# A nanobody against the helices of a sigma-70 region 2 domain

A glutamate, with a leucine beside it and a methionine one helical turn away, put a negative charge at the edge of a hydrophobic patch. This site belonged to an RNA polymerase sigma-70 region 2 domain-containing protein from unclassified Gemmatimonadota, and the binder was a nanobody. Structures and outcomes were computed, not measured, so every verdict on binding rests on a prediction of the interface.

Target sequence: MIERLVQHDSTALVELERRHRGSLYAQAYGILMDSNLAERVVRDVFAQLWYAAARFVGSSTPLRSLRAMATELARAELALRDVRMPRR

Starting nanobody, numbered sequentially along the chain: EVQLVESGGGLVQAGGSLRLSCAASGSLLGVLEMGWYRQAPGKQRVVVASILSSGRTGYSNSVKGRFTISRDNAKNTVYLQMNSLKPEDTAVYYCWLRKFGGAEYWGQGTQVTVSS

Predicted starting complex, target first:
Amino acid sequence: MIERLVQHDSTALVELERRHRGSLYAQAYGILMDSNLAERVVRDVFAQLWYAAARFVGSSTPLRSLRAMATELARAELALRDVRMPRR
Amino acid sequence: EVQLVESGGGLVQAGGSLRLSCAASGSLLGVLEMGWYRQAPGKQRVVVASILSSGRTGYSNSVKGRFTISRDNAKNTVYLQMNSLKPEDTAVYYCWLRKFGGAEYWGQGTQVTVSS
């Protein structure tokens, strides 16, 4: 699957998204408690996977890597929301 | 390995404007966040503004409404537009980049001096 993404096979991305989107959303939502931010996190995780697939070659559990990225993004979003920036 | 090169610093009168640039090069896959920190003489380095890989931006309260961070992904460059500058903004401004997985990179810094 990851090898197909390195070759820019977009059907591999769609399949991974369908398989994992729900659990990544639940994880992001558990940190953010905000549906719009959780959706943004999930969208960015798959964008990162698409543009940086080579980073994941040789990963035995791609879901674990995707979950780690979702956690890091969600925590970064939370830090932005709580400390630095009121929205316009 | 990532290299960050700042430019655009200098001397400016209070009320004036400057635009800082930070060009990133090297291994640029998996960038989580880029931004600007500043360090005034005798003080700790503190965050000024950041931009996430999602495009969301954040600002410290002291610069909100005056500074704008932006990113040109095609050039791997982040900008800080600094308007309505005050003497309190005098500092060395550092570009900063964080990757997924925790790796951090810093530029060498560019001096900004705001005269009253």

Each round was compared with the baseline, the best design up to that point.

## CDR3 and the patch around target Glu72

Round 1 introduced G102R, and predicted affinity was essentially unchanged. The binder's Gly102 had only grazed target Glu72, whereas the arginine made a backbone hydrogen bond to it. Binder Val31 and Leu32 gained contacts while Ser54 lost some, possibly an even trade. The baseline stayed.

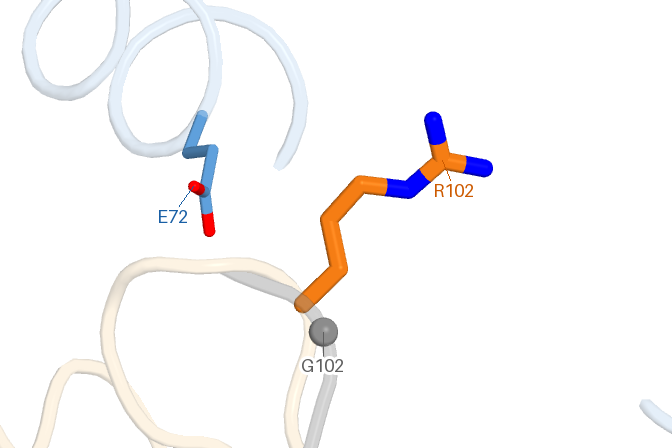
G102R beside target Glu72, with the old side chain gray, the new one orange and the target blue. Dashes in these pictures mark polar contacts in a single prediction; the discussion ignores those that don't recur across predictions.

In round 2, F100I lowered predicted affinity sharply. The binder's Phe100 had rested against target Gln48, Met69, Glu72 and Leu73, and the variant could not be placed reliably on the target. Isoleucine is also hydrophobic, so the ring's size and flat shape probably mattered.

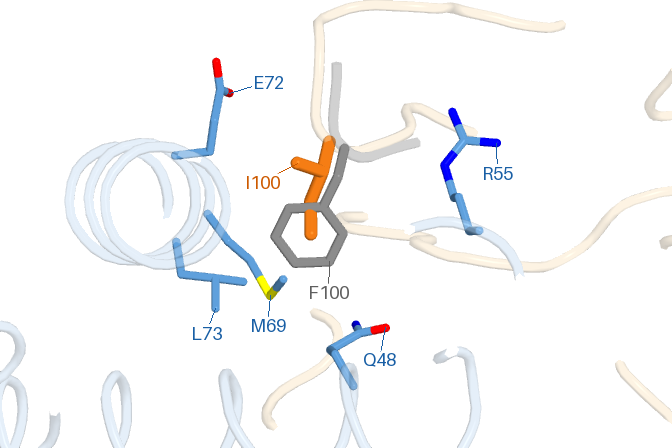
F100I with target Gln48, Met69, Glu72 and Leu73.

F100S, in round 3, was likewise expected to reduce affinity greatly. Again no dependable binding mode emerged. A small, polar serine presumably could not cover the methionine and leucine as the ring had, and Phe100 was retained.

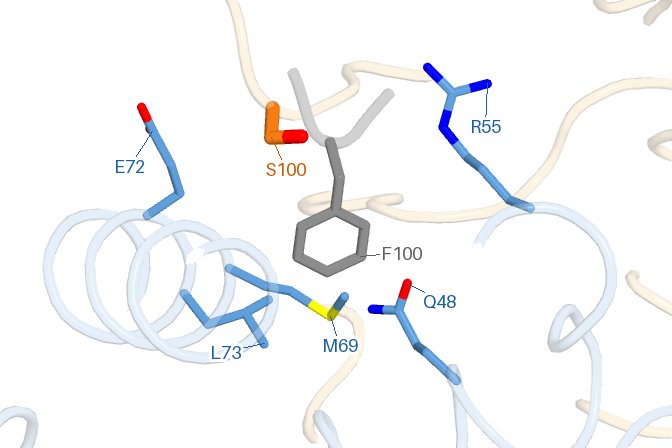
F100S with target Gln48, Met69, Glu72 and Leu73.

## CDR1 and the helices facing it

Round 4 brought G30L, and predicted affinity increased. The binder's Gly30 had skimmed target Gln48, Ala52 and Arg55, while leucine settled against Ala52 and Arg55, probably burying surface that glycine left open. Binder Leu52 also reached target Leu73, and binder Ser54 exchanged its contacts with target Asp44 for a backbone hydrogen bond to Arg40. G30L entered the baseline.

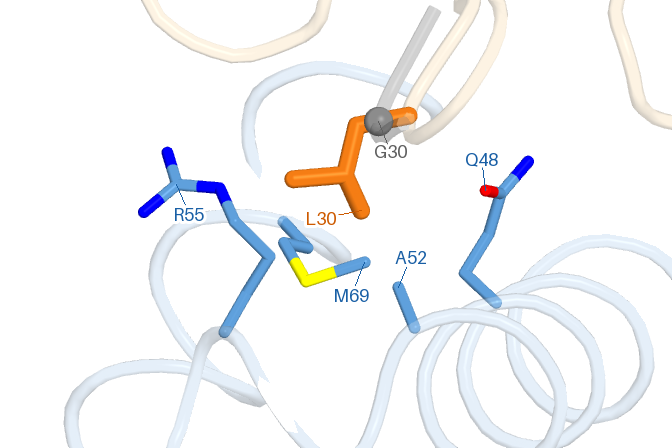
G30L near target Gln48, Ala52 and Arg55.

With L32R/S53T in round 5, predicted affinity decreased. Binder residue 32 left target Leu73 for a salt bridge with Glu72, and residue 53 moved its hydrogen bond from target Asp44 to Gln48. Binder Leu29 and Leu52 also lost packing. The salt bridge apparently did not repay these changes, although neither mutation could be blamed alone.

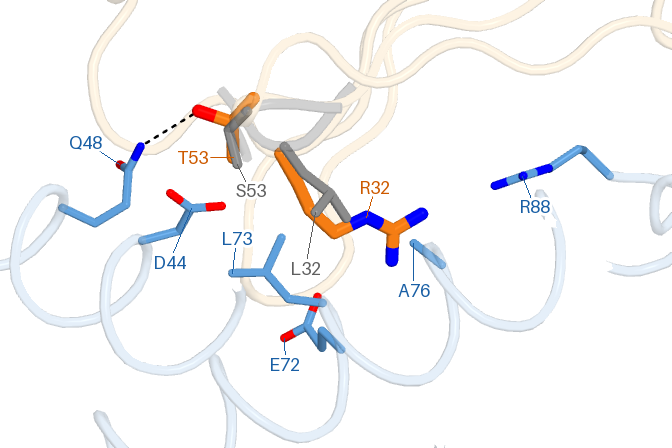
L32R/S53T among target Asp44, Gln48, Glu72 and Leu73.

Round 6 combined L30Q/L32K, which was expected to reduce affinity severely. The binder's Gln30 kept contact with target Arg55 but lost Ala52, while Lys32 traded target Leu73 for a salt bridge to Glu72. As in round 5, a charge pair had come at the expense of hydrophobic contact, a plausible cause of the decline. Both leucines were retained.

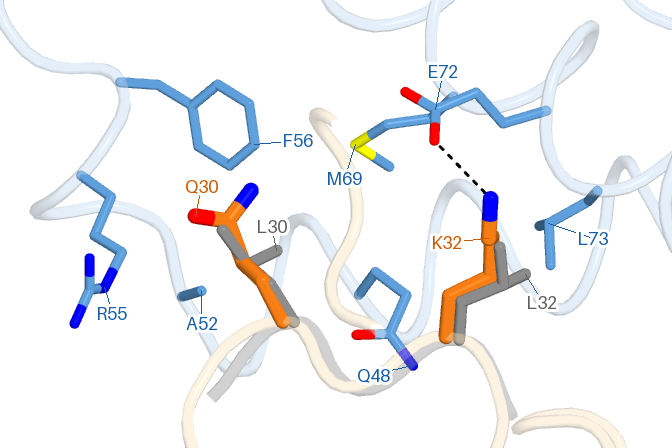
L30Q/L32K with target Ala52, Arg55, Glu72 and Leu73.

## CDR2 and the surface around target Leu80

In round 7, L52P caused a large decrease in predicted affinity. The binder's Leu52 had lain across target Leu73, Ala76, Glu77 and Leu80, and the proline variant had no trustworthy placement. Proline both shortens the side chain's reach and constrains the backbone, and either effect could have been responsible.

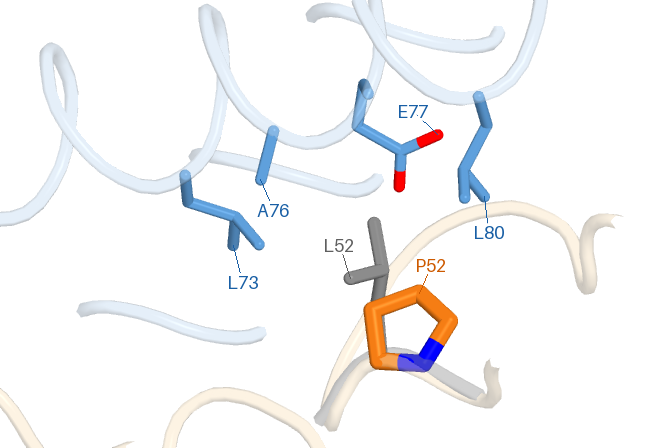
L52P laid onto the earlier design's pose, with target Leu73, Ala76, Glu77 and Leu80.

Round 8 paired V31D/S50W, and predicted affinity fell steeply. The binder's Asp31 preserved the backbone hydrogen bond to target Gln48. Where Ser50 had hardly reached target Leu80, tryptophan pressed against Leu80, Arg84, Met85 and Pro86, but binder Leu52, Ser54 and Arg56 each gave up an existing contact. The bulky ring may have shifted CDR2, or the new charge may have been costly.

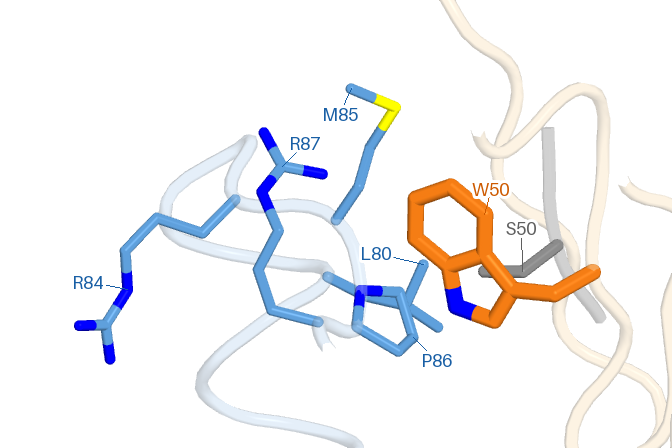
S50W with target Leu80, Arg84, Met85 and Pro86.

Y59F, in round 9, left predicted affinity about the same and was not adopted. With or without its hydroxyl, the binder's ring only brushed target Val83, suggesting a peripheral position.

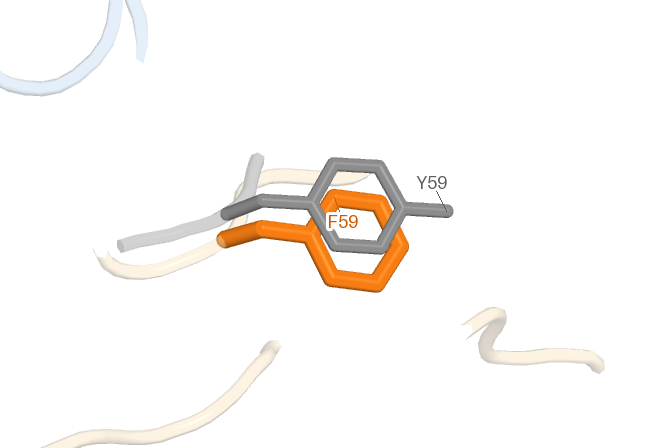
Y59F, with no target residue close enough to be drawn.

The mutation in round 10, G58D, was expected to reduce affinity. The binder's Gly58 had scarcely met target Leu80, whereas aspartate lay against it, and binder Ser54 lost its backbone hydrogen bond to target Arg40. A carboxylate beside leucine sheds water without gaining a polar partner, which may explain the cost.

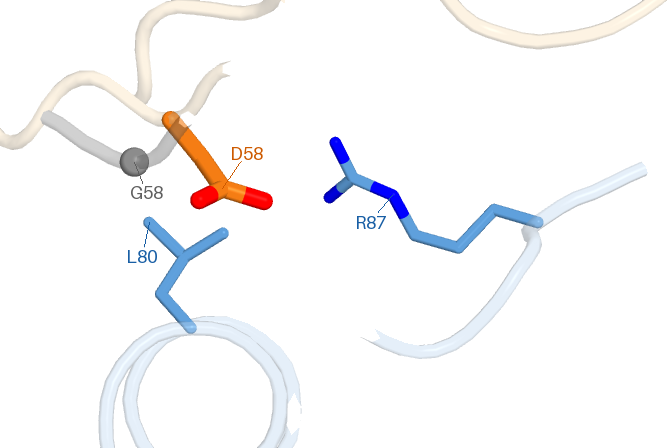
G58D near target Leu80 and Arg87.

## Across the loops, from core to rim

Round 11 tested L29D/F100K, and predicted affinity dropped far below the baseline. The binder's Leu29 had contacted target Ala52, and Phe100 had covered the patch around target Met69 and Leu73. With both positions charged, the complex could not be modelled with confidence. Given rounds 2 and 3, losing the ring may have been enough, so the effect of L29D remained unknown.

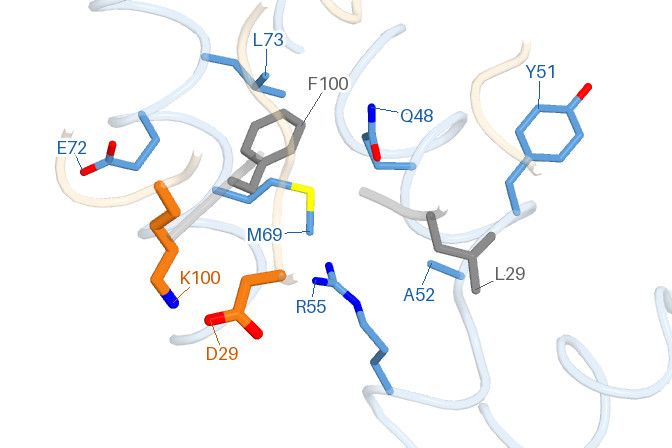
L29D/F100K with target Tyr51, Ala52, Met69 and Leu73.

After R98K in round 12, predicted affinity held roughly steady. The binder's Arg98 had made only glancing contact with target Ala76, and lysine found no lasting partner, so little seemed to be at stake. Arginine stayed.

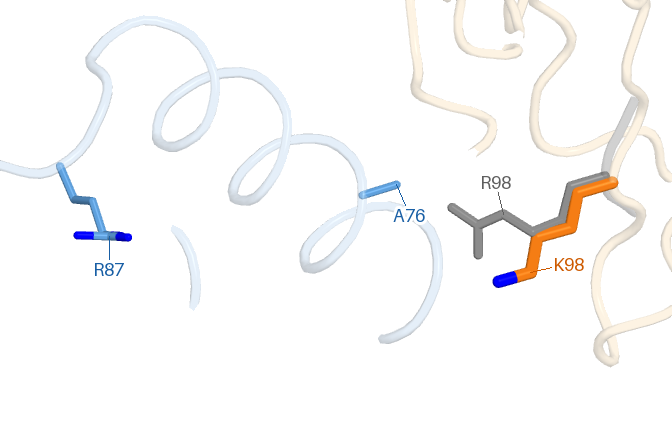
R98K near target Ala76 and Arg87.

Round 13 introduced L32M/T57E, with no appreciable change in predicted affinity. The binder's Met32 kept target Leu73 and added Gln48, while residue 57 remained at the margin near target Leu80. Elsewhere, polar contacts rearranged and binder Leu52 and Phe100 lost some packing. Position 32 seemed to tolerate another hydrophobic side chain, but the pair was not carried forward.

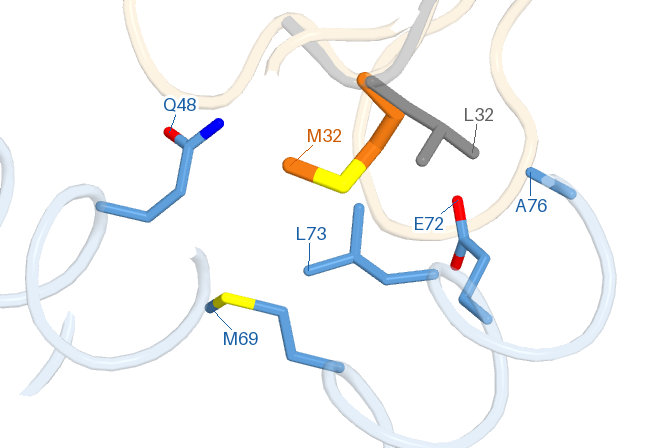
L32M among target Gln48, Met69, Glu72 and Leu73.

G101Y, in round 14, was expected to enhance affinity. The binder's Gly101 had offered a backbone hydrogen bond to target Glu72. Tyrosine preserved it, laid its ring against target Met69 and hydrogen-bonded to the backbone of target Ser65. The gain probably came from extending the interface without disturbing existing contacts, and G101Y joined the baseline.

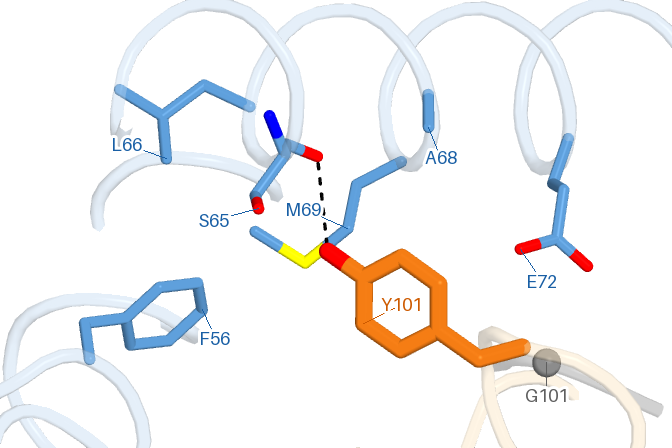
G101Y with target Ser65, Met69 and Glu72.

Round 15 combined S54T/R56S, and predicted affinity rose. The binder's Thr54 kept serine's hydrogen bonds to target Arg40 and Glu77, but packed against Asp44 and Leu73 instead of Arg40. Binder Arg56 had lain along target Leu37, Arg40 and Glu77, forming a salt bridge with the glutamate; Ser56 instead hydrogen-bonded to Arg40 and Glu77.

Binder Leu32 also gained packing on target Glu72, and binder Arg98 formed a salt bridge with it. Threonine's extra methyl group and the removal of a positive charge beside target Arg40 could both have helped, but their effects were not separated. The pair passed into the baseline.

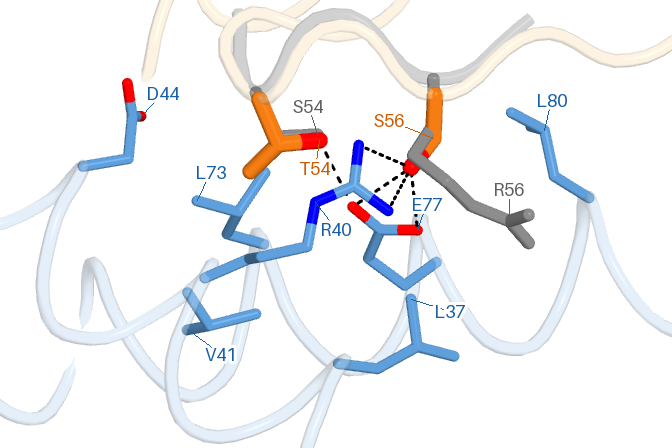
S54T/R56S among target Arg40, Asp44, Leu73 and Glu77.

In round 16, V31G decreased predicted affinity greatly. The binder's Val31 had made a backbone hydrogen bond to target Gln48, which glycine only skirted. Binder Leu29 lost target Tyr51, and binder Tyr101 lost target Met69. Because aspartate had kept the bond in round 8, a side chain here may steady the loop in a way that flexible glycine cannot.

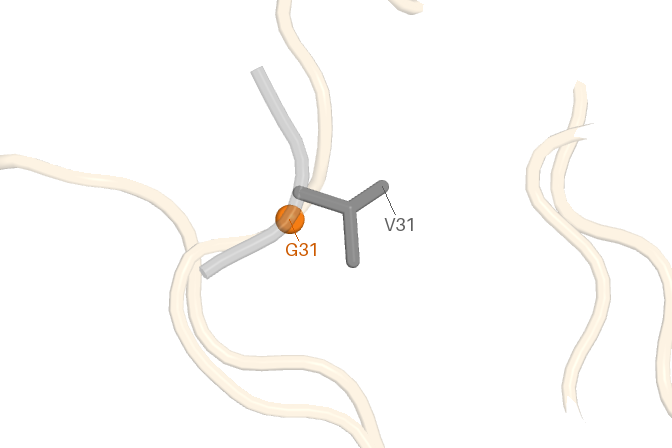
V31G, with no target residue close enough to be drawn.

## The whole interface

The best design was that of round 15. It carried G30L/S54T/R56S/G101Y, with a confidently modelled interface and a predicted affinity far above that of the start.

Final sequence: EVQLVESGGGLVQAGGSLRLSCAASGSLLLVLEMGWYRQAPGKQRVVVASILSTGSTGYSNSVKGRFTISRDNAKNTVYLQMNSLKPEDTAVYYCWLRKFYGAEYWGQGTQVTVSS

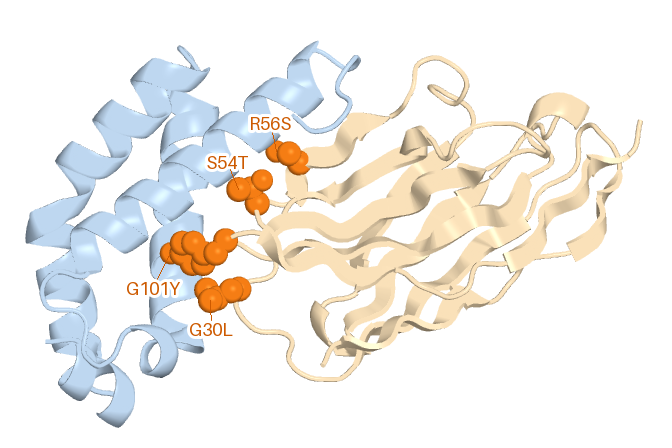
The final complex, with the target pale blue, the binder pale orange and the side chains that differ from the start as orange spheres.

The predictions favored a binder with a hydrophobic core: aromatic Phe100 over target Met69 and Leu73, Leu52 along the helix from target Leu73 to Leu80, and leucine or methionine at binder position 32. They favored extending that core with Leu30 against target Ala52 and Arg55, and with Tyr101 against target Met69, while Val31 maintained its backbone bond to target Gln48. Near target Arg40, Asp44 and Glu77, the preferred combination was small hydroxyl side chains at binder positions 54 and 56.

The changes to avoid, by the same predictions, were loss of the ring at binder position 100, proline at 52, glycine at 31 and aspartate at 58. Positive charge at 32 and tryptophan at 50 also fared poorly, though only tested alongside other mutations. Added contact or a new salt bridge did not by itself raise predicted affinity; the favored designs matched the local chemistry and kept the hydrophobic core intact.